# Nanobody mutants against a bacterial antibiotic biosynthesis monooxygenase

Target, antibiotic biosynthesis monooxygenase: MDQHTTYLQQLQHNGGPVVLINQFDVAPEDAERFLDASADDAGFMRQQPGCISTQLHRGTAGSSTFVNVAVWESARGLGDAFRSPEFRTRTAQYPDSTVASPHVFEKVAVPGVCVA

Starting nanobody, numbered sequentially: EVQLVESGGGVVQPGGSLRLSCAASGFTFSRHNMYWYRQAAGIERELIAAIDTGGSTIYVDSVKGRFTISRDNSENTMYLQMNSLRAEDTGLYYCARPLIQVADIRHIFGVTFSWGQGTLVTVSS

Co-folded model of the target and the binder:
């Protein structure tokens, strides 16, 4: 998180699509419990209005660092999903060692390389 | 089982001081950001202050300069020193910890907290 823009400010963003990138650090012994919790959570999230896609990535070499990349139609839909009782219930399944570092992005086009 | 127990609330006159405590158990206190919220009658809980694992703090504008959040990791306790109290500070004060720890203590939207039962602060003349 940069020192001039908070995650709360990003969730007020009008328009879309937006990309949530959420890095998770967990204790190595908790990695399998994290994967189980994240799978249940992802199943819920992909059914929510405005969720376009979600993908968890695991650090190579047996790392217990993960990054989830989720594309949403809008920050509003993302915020509604976070406020849902079903999401709140699922947060209790994550290992106590889990530390989240979320940030909300918009895609940036580079001509000849990638589209927004 | 995560337990958060607030204490130190009471009745004070405007301009007075109180020190709230939050005794924590059931988790590794030193690894978690901690939060104080307050709830006045008829409104939703509002963030007052937060402290991260390294001791960095944030405050909402209405309490900045009057309230000081602190923690003692050896006692698994968080504190809120409240000075220059005003009538609008009346309310039920809760300590809270996120169910999933967050790296940035400013990240509160969409966060699910474990809560204490609250301690009542009444500021009246």
């Amino acid at each position: 998180m940069d020192q001039h823009t908070t995650y709360l400010q990003q969730l007020q963003h009008n328009g879309g699509p937006v990309v949530l990138i959420n890095q998770f650090d967990v204790a190595p012994e908790d990695a399998e419990r994290f994967l189980d919790a994240s799978a249940d959570d992802a199943g819920f999230m992909r059914q929510q209005p405005g969720c376009i896609s979600t993908q968890l990535h695991r650090g190579t070499a047996g790392s217990s660092t993960f990054v989830n990349v989720a594309v949403w139609e809008s920050a509003r839909g993302l915020g509604d999903a976070f406020r849902s009782p079903e999401f709140r219930t699922r947060t209790a399944q994550y290992p106590d060692s889990t530390v989240a570092s979320p940030h909300v992005f918009e895609k940036v086009a580079v001509p000849g390389v990638c589209v927004a | 089982e995560v337990q958060l127990v607030e204490s130190g609330g009471g009745v004070v006159q405007p301009g007075g001081s109180l020190r709230l405590s939050c005794a924590a158990s059931g988790f590794t206190f030193s690894r978690h950001n901690m939060y104080w919220y307050r709830q006045a009658a008829g409104i939703e809980r509002e963030l007052i202050a937060a402290i991260d694992t390294g001791g960095s703090t944030i405050y909402v504008d209405s309490v900045k300069g009057r309230f000081t959040i602190s923690r003692d990791n050896s006692e698994n306790t968080m504190y809120l020193q409240m000075n220059s109290l005003r009538a609008e500070d009346t309310g039920l004060y809760y300590c809270a910890r996120p169910l999933i720890q967050v790296a940035d203590i400013r990240h509160i939207f969409g966060v699910t907290f474990s809560w204490g039962q609250g301690t009542l602060v009444t500021v009246s003349s």

All structures and mutation effects described here were computed predictions, not measurements.

## CDR1 and target Asp96

The first mutant carried H32W in the binder's CDR1, where His32 had only grazed target Asp96. A large enhancement of predicted binding followed, and this became the running best. Trp32 packed against Asp96, and binder Phe113 gained a backbone hydrogen bond to target Arg88. The larger ring probably filled space that histidine had left open.

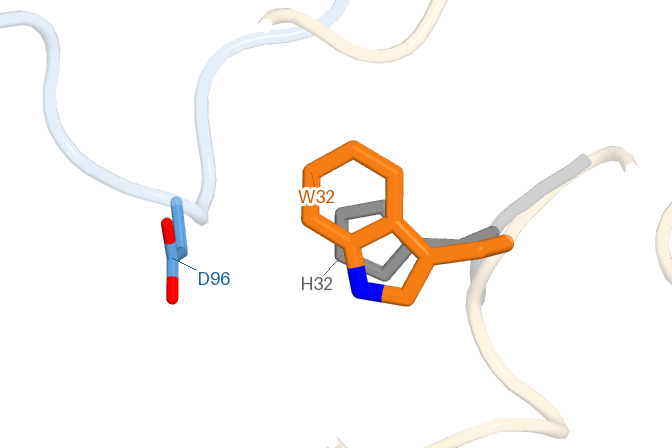
H32W beside target Asp96, with the old side chain in gray, the new one in orange and target residues in blue. The close-ups each come from a single predicted structure, whose polar contacts are dashed; a bond that most other predictions lack is treated as absent in the text.

## CDR3 and the target's helices

H107N and F109L were made together in CDR3. His107 had rested on target Tyr7 and Pro102, and Phe109 on target Tyr7, Leu8, Leu11 and Phe82. Once both were introduced, the modelled interaction strengthened, and the pair was carried forward. Asn107 hydrogen-bonded to the backbone of target Pro102, while Leu109 gave up target Leu8 but reached Pro102, His103 and Val104. Either the new bond or the leucine's fit between helices and strand could account for the gain.

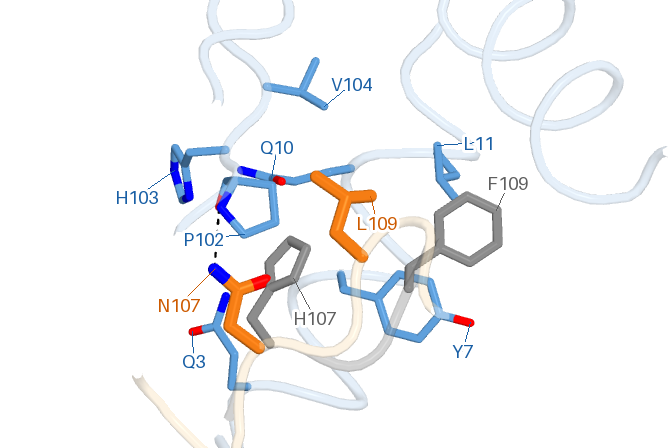
H107N and F109L among target Tyr7, Leu11, Pro102, His103 and Val104.

T112Q replaced a binder threonine that lay against target Arg88. It left predicted affinity about the same and was not kept. Gln112 touched target Phe87 and Arg88 and hydrogen-bonded to the backbone of Phe82. The cost of ordering a longer side chain may have offset these additions.

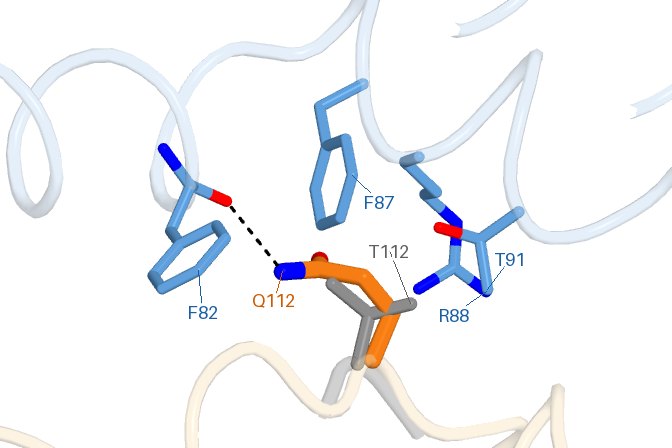
T112Q near target Phe82, Phe87, Arg88 and Thr91.

L109Y altered the leucine nestled among target Tyr7, Leu11, Phe82 and Pro102 to Val104. Binding was expected to decrease relative to the running best, so Leu109 stayed. Tyr109 lay against target Leu8, Leu11 and Gly79 and hydrogen-bonded to Arg83, while binder Asn107 lost its bond to target Pro102. Like the earlier phenylalanine, tyrosine missed the strand, suggesting that an aromatic ring fits poorly where leucine sat.

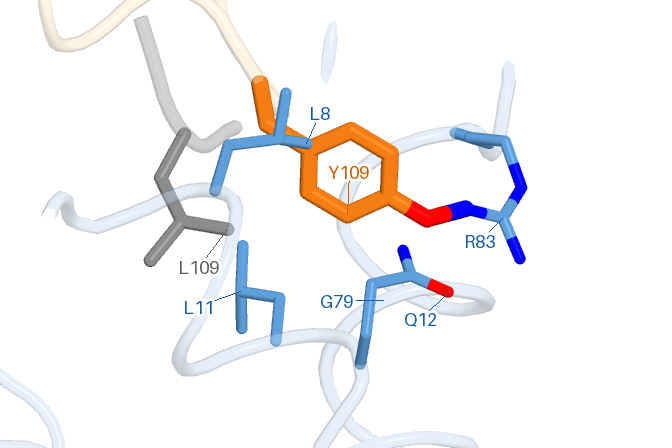
L109Y near target Leu8, Leu11, Gly79 and Arg83, with the old binder laid onto the new pose.

T112Y put an aromatic ring in place of the threonine contacting target Arg88. This mutant was predicted to bind worse and was dropped. Tyr112 hydrogen-bonded to the target backbone at Phe82 and Arg83, but binder Asn107 came away from target Pro102, and binder Leu109 from target Tyr7. Accommodating the ring apparently disturbed the neighbouring part of CDR3.

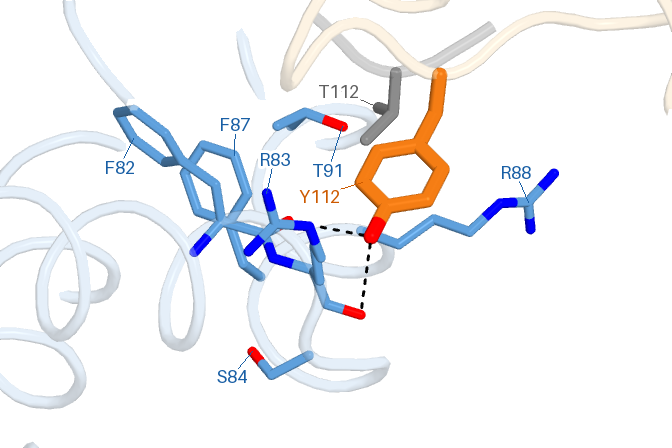
T112Y near target Phe82, Arg83, Phe87 and Arg88.

## Along target residues 96 to 102

W32R exchanged the CDR1 tryptophan lying on target Asp96 for arginine. The prediction was a large regression from the running best, and Trp32 was retained. Arg32 formed a salt bridge with Asp96 and a hydrogen bond to its backbone. Binder Arg97 also paired with Asp96, while binder Asn107 lost its bond to target Pro102. Charge pairs must pay for shedding water, which may be why they did not replace the ring's packing.

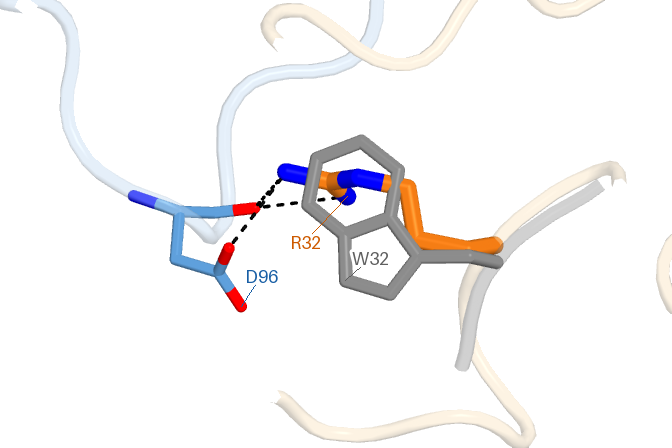
W32R beside target Asp96.

V102D changed a CDR3 valine that only brushed target Val99 and Ala100. Severe impairment of predicted binding followed, and the mutation was discarded. Asp102 made little contact itself, but the pose shifted. Binder Arg106 reached target Asp2 and Thr6, while binder Asn107 left target Pro102 and binder Leu109 traded target Tyr7 for Arg83. An unpaired charge was probably poorly tolerated beside this nonpolar stretch of strand.

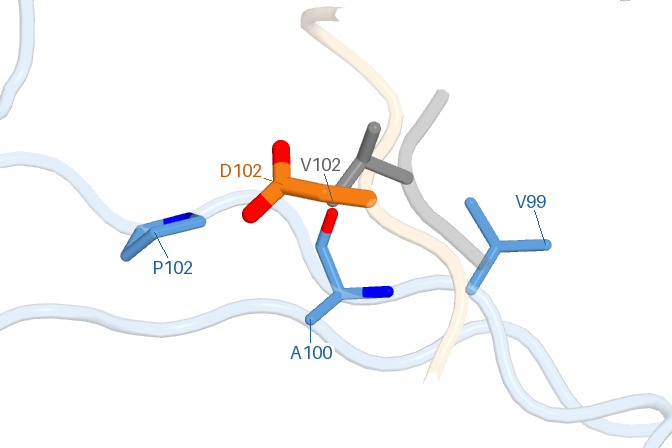
Binder V102D beside target Val99, Ala100 and Pro102.

The next mutant combined N107I and G110W. Asn107 had touched target Pro102 and bonded to its backbone, while Gly110 skimmed target Tyr7, Phe82 and Phe87. With both in place, the computed interaction weakened, and neither was kept. Trp110 packed against those aromatic residues, Ile107 touched Pro102 without the hydrogen bond, and binder Leu109 lost target Tyr7. The missing bond, crowding by tryptophan, or both could have been responsible.

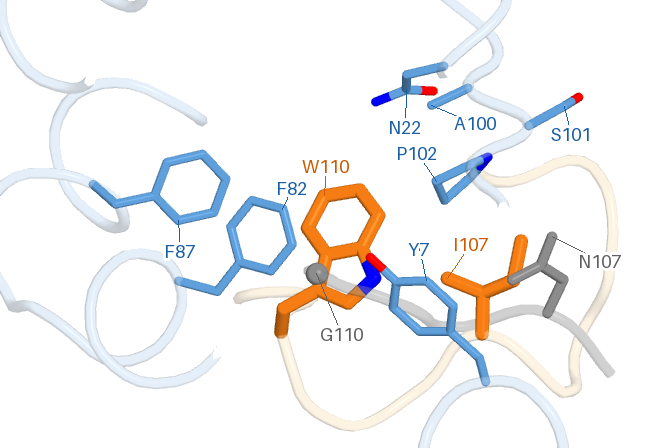
N107I and G110W among target Tyr7, Phe82, Phe87 and Pro102.

N107L, made alone, replaced the same asparagine bonded to target Pro102. It sharply lowered predicted affinity and was set aside. Leu107 lay against target Tyr7 and Pro102 but offered no side-chain hydrogen bond. Because leucine is close to asparagine in size, the loss pointed to the polar amide as the useful feature.

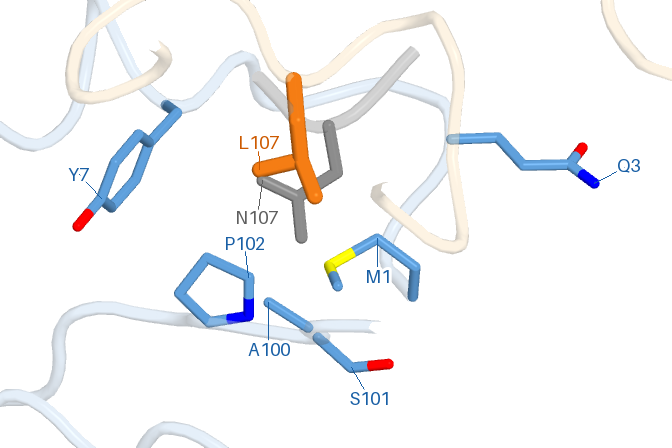
N107L near target Met1, Tyr7, Ser101 and Pro102.

Q101S shortened a CDR3 residue that leaned on target Val99 and paired backbone to backbone with Ala100. Binding was expected to fall far below that of the running best, so Gln101 stayed. Ser101 preserved the backbone pairing but lost the Val99 contact, and binder Asn107 detached from target Pro102. Glutamine's length probably helped seat the loop along the strand.

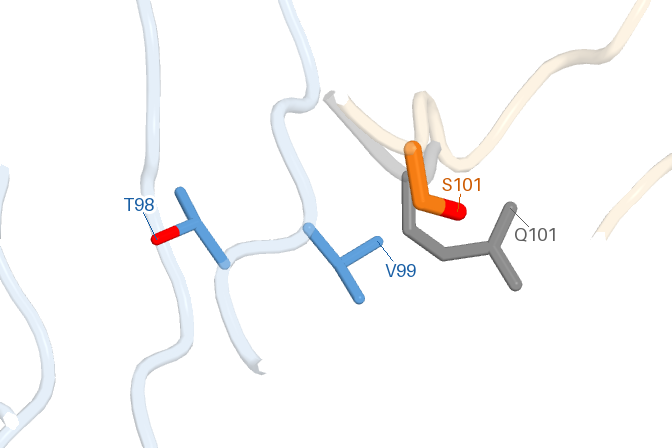
Q101S beside target Thr98 and Val99.

## CDR3 around target Tyr7 and Arg88

I108L swapped the binder isoleucine on target Tyr7 for its isomer. The mutant was predicted to bind better and became the running best. Leu108 also rested on Tyr7, so its contacts did not explain the gain, although the different branching may have suited the ring.

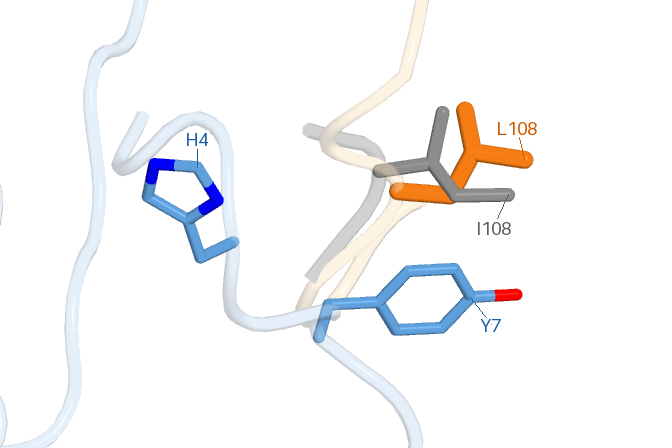
I108L near target His4 and Tyr7.

G110R added a long, charged side chain where glycine had lightly touched target Phe82 and Phe87. The prediction showed no real change from the running best, which kept Gly110. Arg110 packed against those rings and target Pro102 and hydrogen-bonded to Thr91, and binder Asp104 and Arg106 gained contacts with target Tyr7. However, binder Leu108 lost Tyr7 and binder Leu109 lost target Phe82, so gains and losses plausibly cancelled.

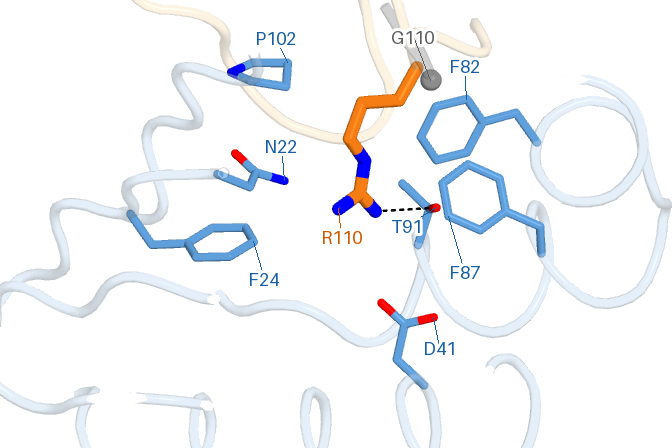
G110R among target Phe82, Phe87, Thr91 and Pro102.

N107I was then paired with S114E. In the running best, Asn107 touched target Met1 and Pro102 and bonded to the latter's backbone, while Ser114 scarcely reached target Arg88. Predicted binding was greatly impaired, and both mutations were dropped. Glu114 formed a salt bridge with Arg88, but Ile107 kept only the packing, and binder Leu108 lost target Tyr7. The missing hydrogen bond was a likely contributor, though neither mutation was tested alone.

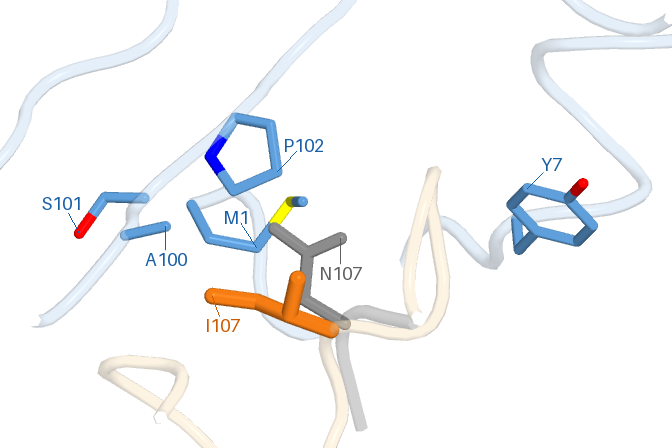
N107I near target Met1, Tyr7, Ser101 and Pro102.

N107M placed a flexible, nonpolar side chain where asparagine had engaged target Met1 and Pro102. Once it was introduced, the modelled interaction weakened, so Asn107 remained. Met107 contacted target Tyr7, Ser101 and Pro102 without the hydrogen bond. Binder Thr112 gained target Phe87, while binder Leu108 lost Tyr7. As with N107L, nonpolar packing seemed unable to make up for the amide.

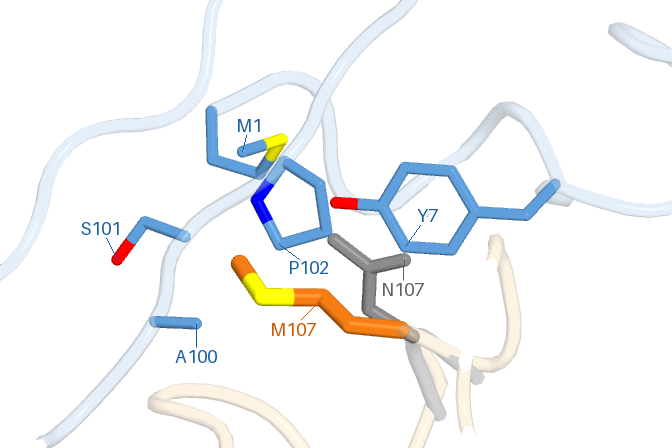
N107M near target Met1, Tyr7, Ser101 and Pro102.

L109F came together with F113V. Leu109 had spanned target Tyr7, Leu11, Phe82 and Pro102 to Val104, and Phe113 had bonded through its backbone to target Arg88. This mutant was predicted to bind far worse and was not kept. Val113 preserved the backbone bond, but Phe109 held only Tyr7 and Leu11, and binder Leu108 lost Tyr7. This fitted the earlier signs against a ring at position 109, although F113V may have shared the blame.

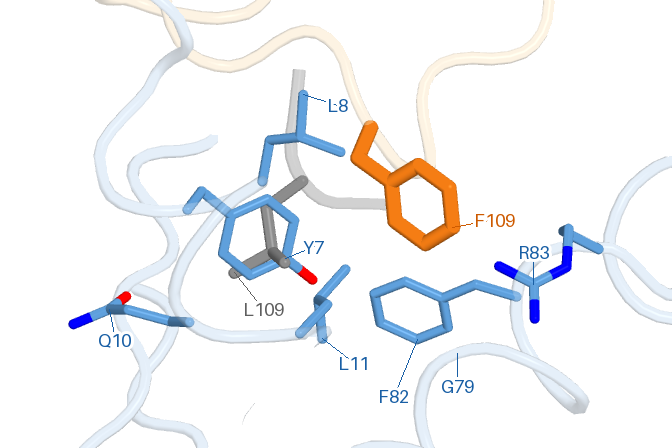
L109F near target Tyr7, Leu8, Leu11 and Phe82.

S114T added a methyl group to the binder serine at the fringe of target Arg88. Predicted binding showed essentially no change from the running best, which kept Ser114. Thr114 made no lasting contact with the target, probably because the position lies at the edge of the interface.

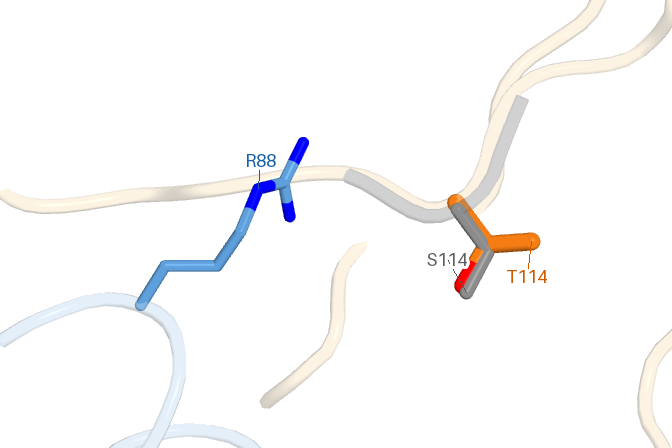
S114T near target Arg88.

## The whole interface

The best design overall carried H32W, H107N, I108L and F109L. It was predicted to bind far better than the starting nanobody, with a confidently modelled interface.

Final sequence: EVQLVESGGGVVQPGGSLRLSCAASGFTFSRWNMYWYRQAAGIERELIAAIDTGGSTIYVDSVKGRFTISRDNSENTMYLQMNSLRAEDTGLYYCARPLIQVADIRNLLGVTFSWGQGTLVTVSS

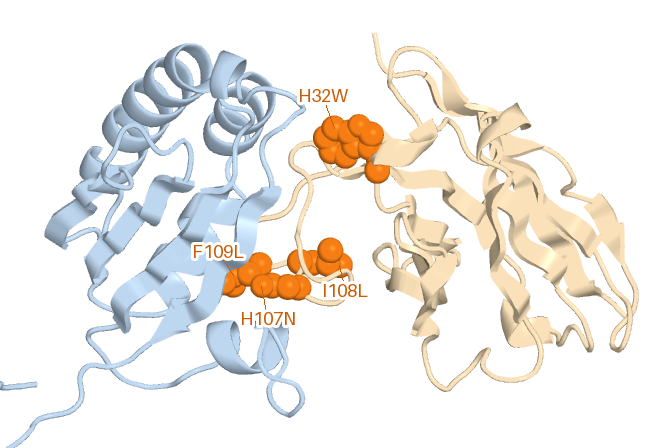
The final complex, with the target in pale blue, the binder in pale orange and side chains that differ from the start as orange spheres.

The predictions favored a CDR3 that followed the target's strand and set nonpolar side chains against its helices. Binder Gln101 and Ala103 paired with the backbone of target Ala100, with the glutamine also covering Val99. Position 107 did best with asparagine, whose amide could bond to the backbone of target Pro102. Leucine was preferred at 108, on target Tyr7, and at 109, bridging helices and strand. In CDR1, tryptophan served better against target Asp96 than histidine or arginine. Binder Leu99 and Ile100 packed around target Thr91 but were never varied, and binder Thr112 and the Phe113 backbone held target Arg88.

The predictions disfavored nonpolar residues at binder position 107, aromatic rings at 109, tyrosine at 112, serine at 101 and aspartate at 102. Larger side chains at 110, 112 and 114 brought no predicted gain, and new salt bridges or hydrogen bonds did not pay off when the existing contacts of binder residues 107 to 109 were lost.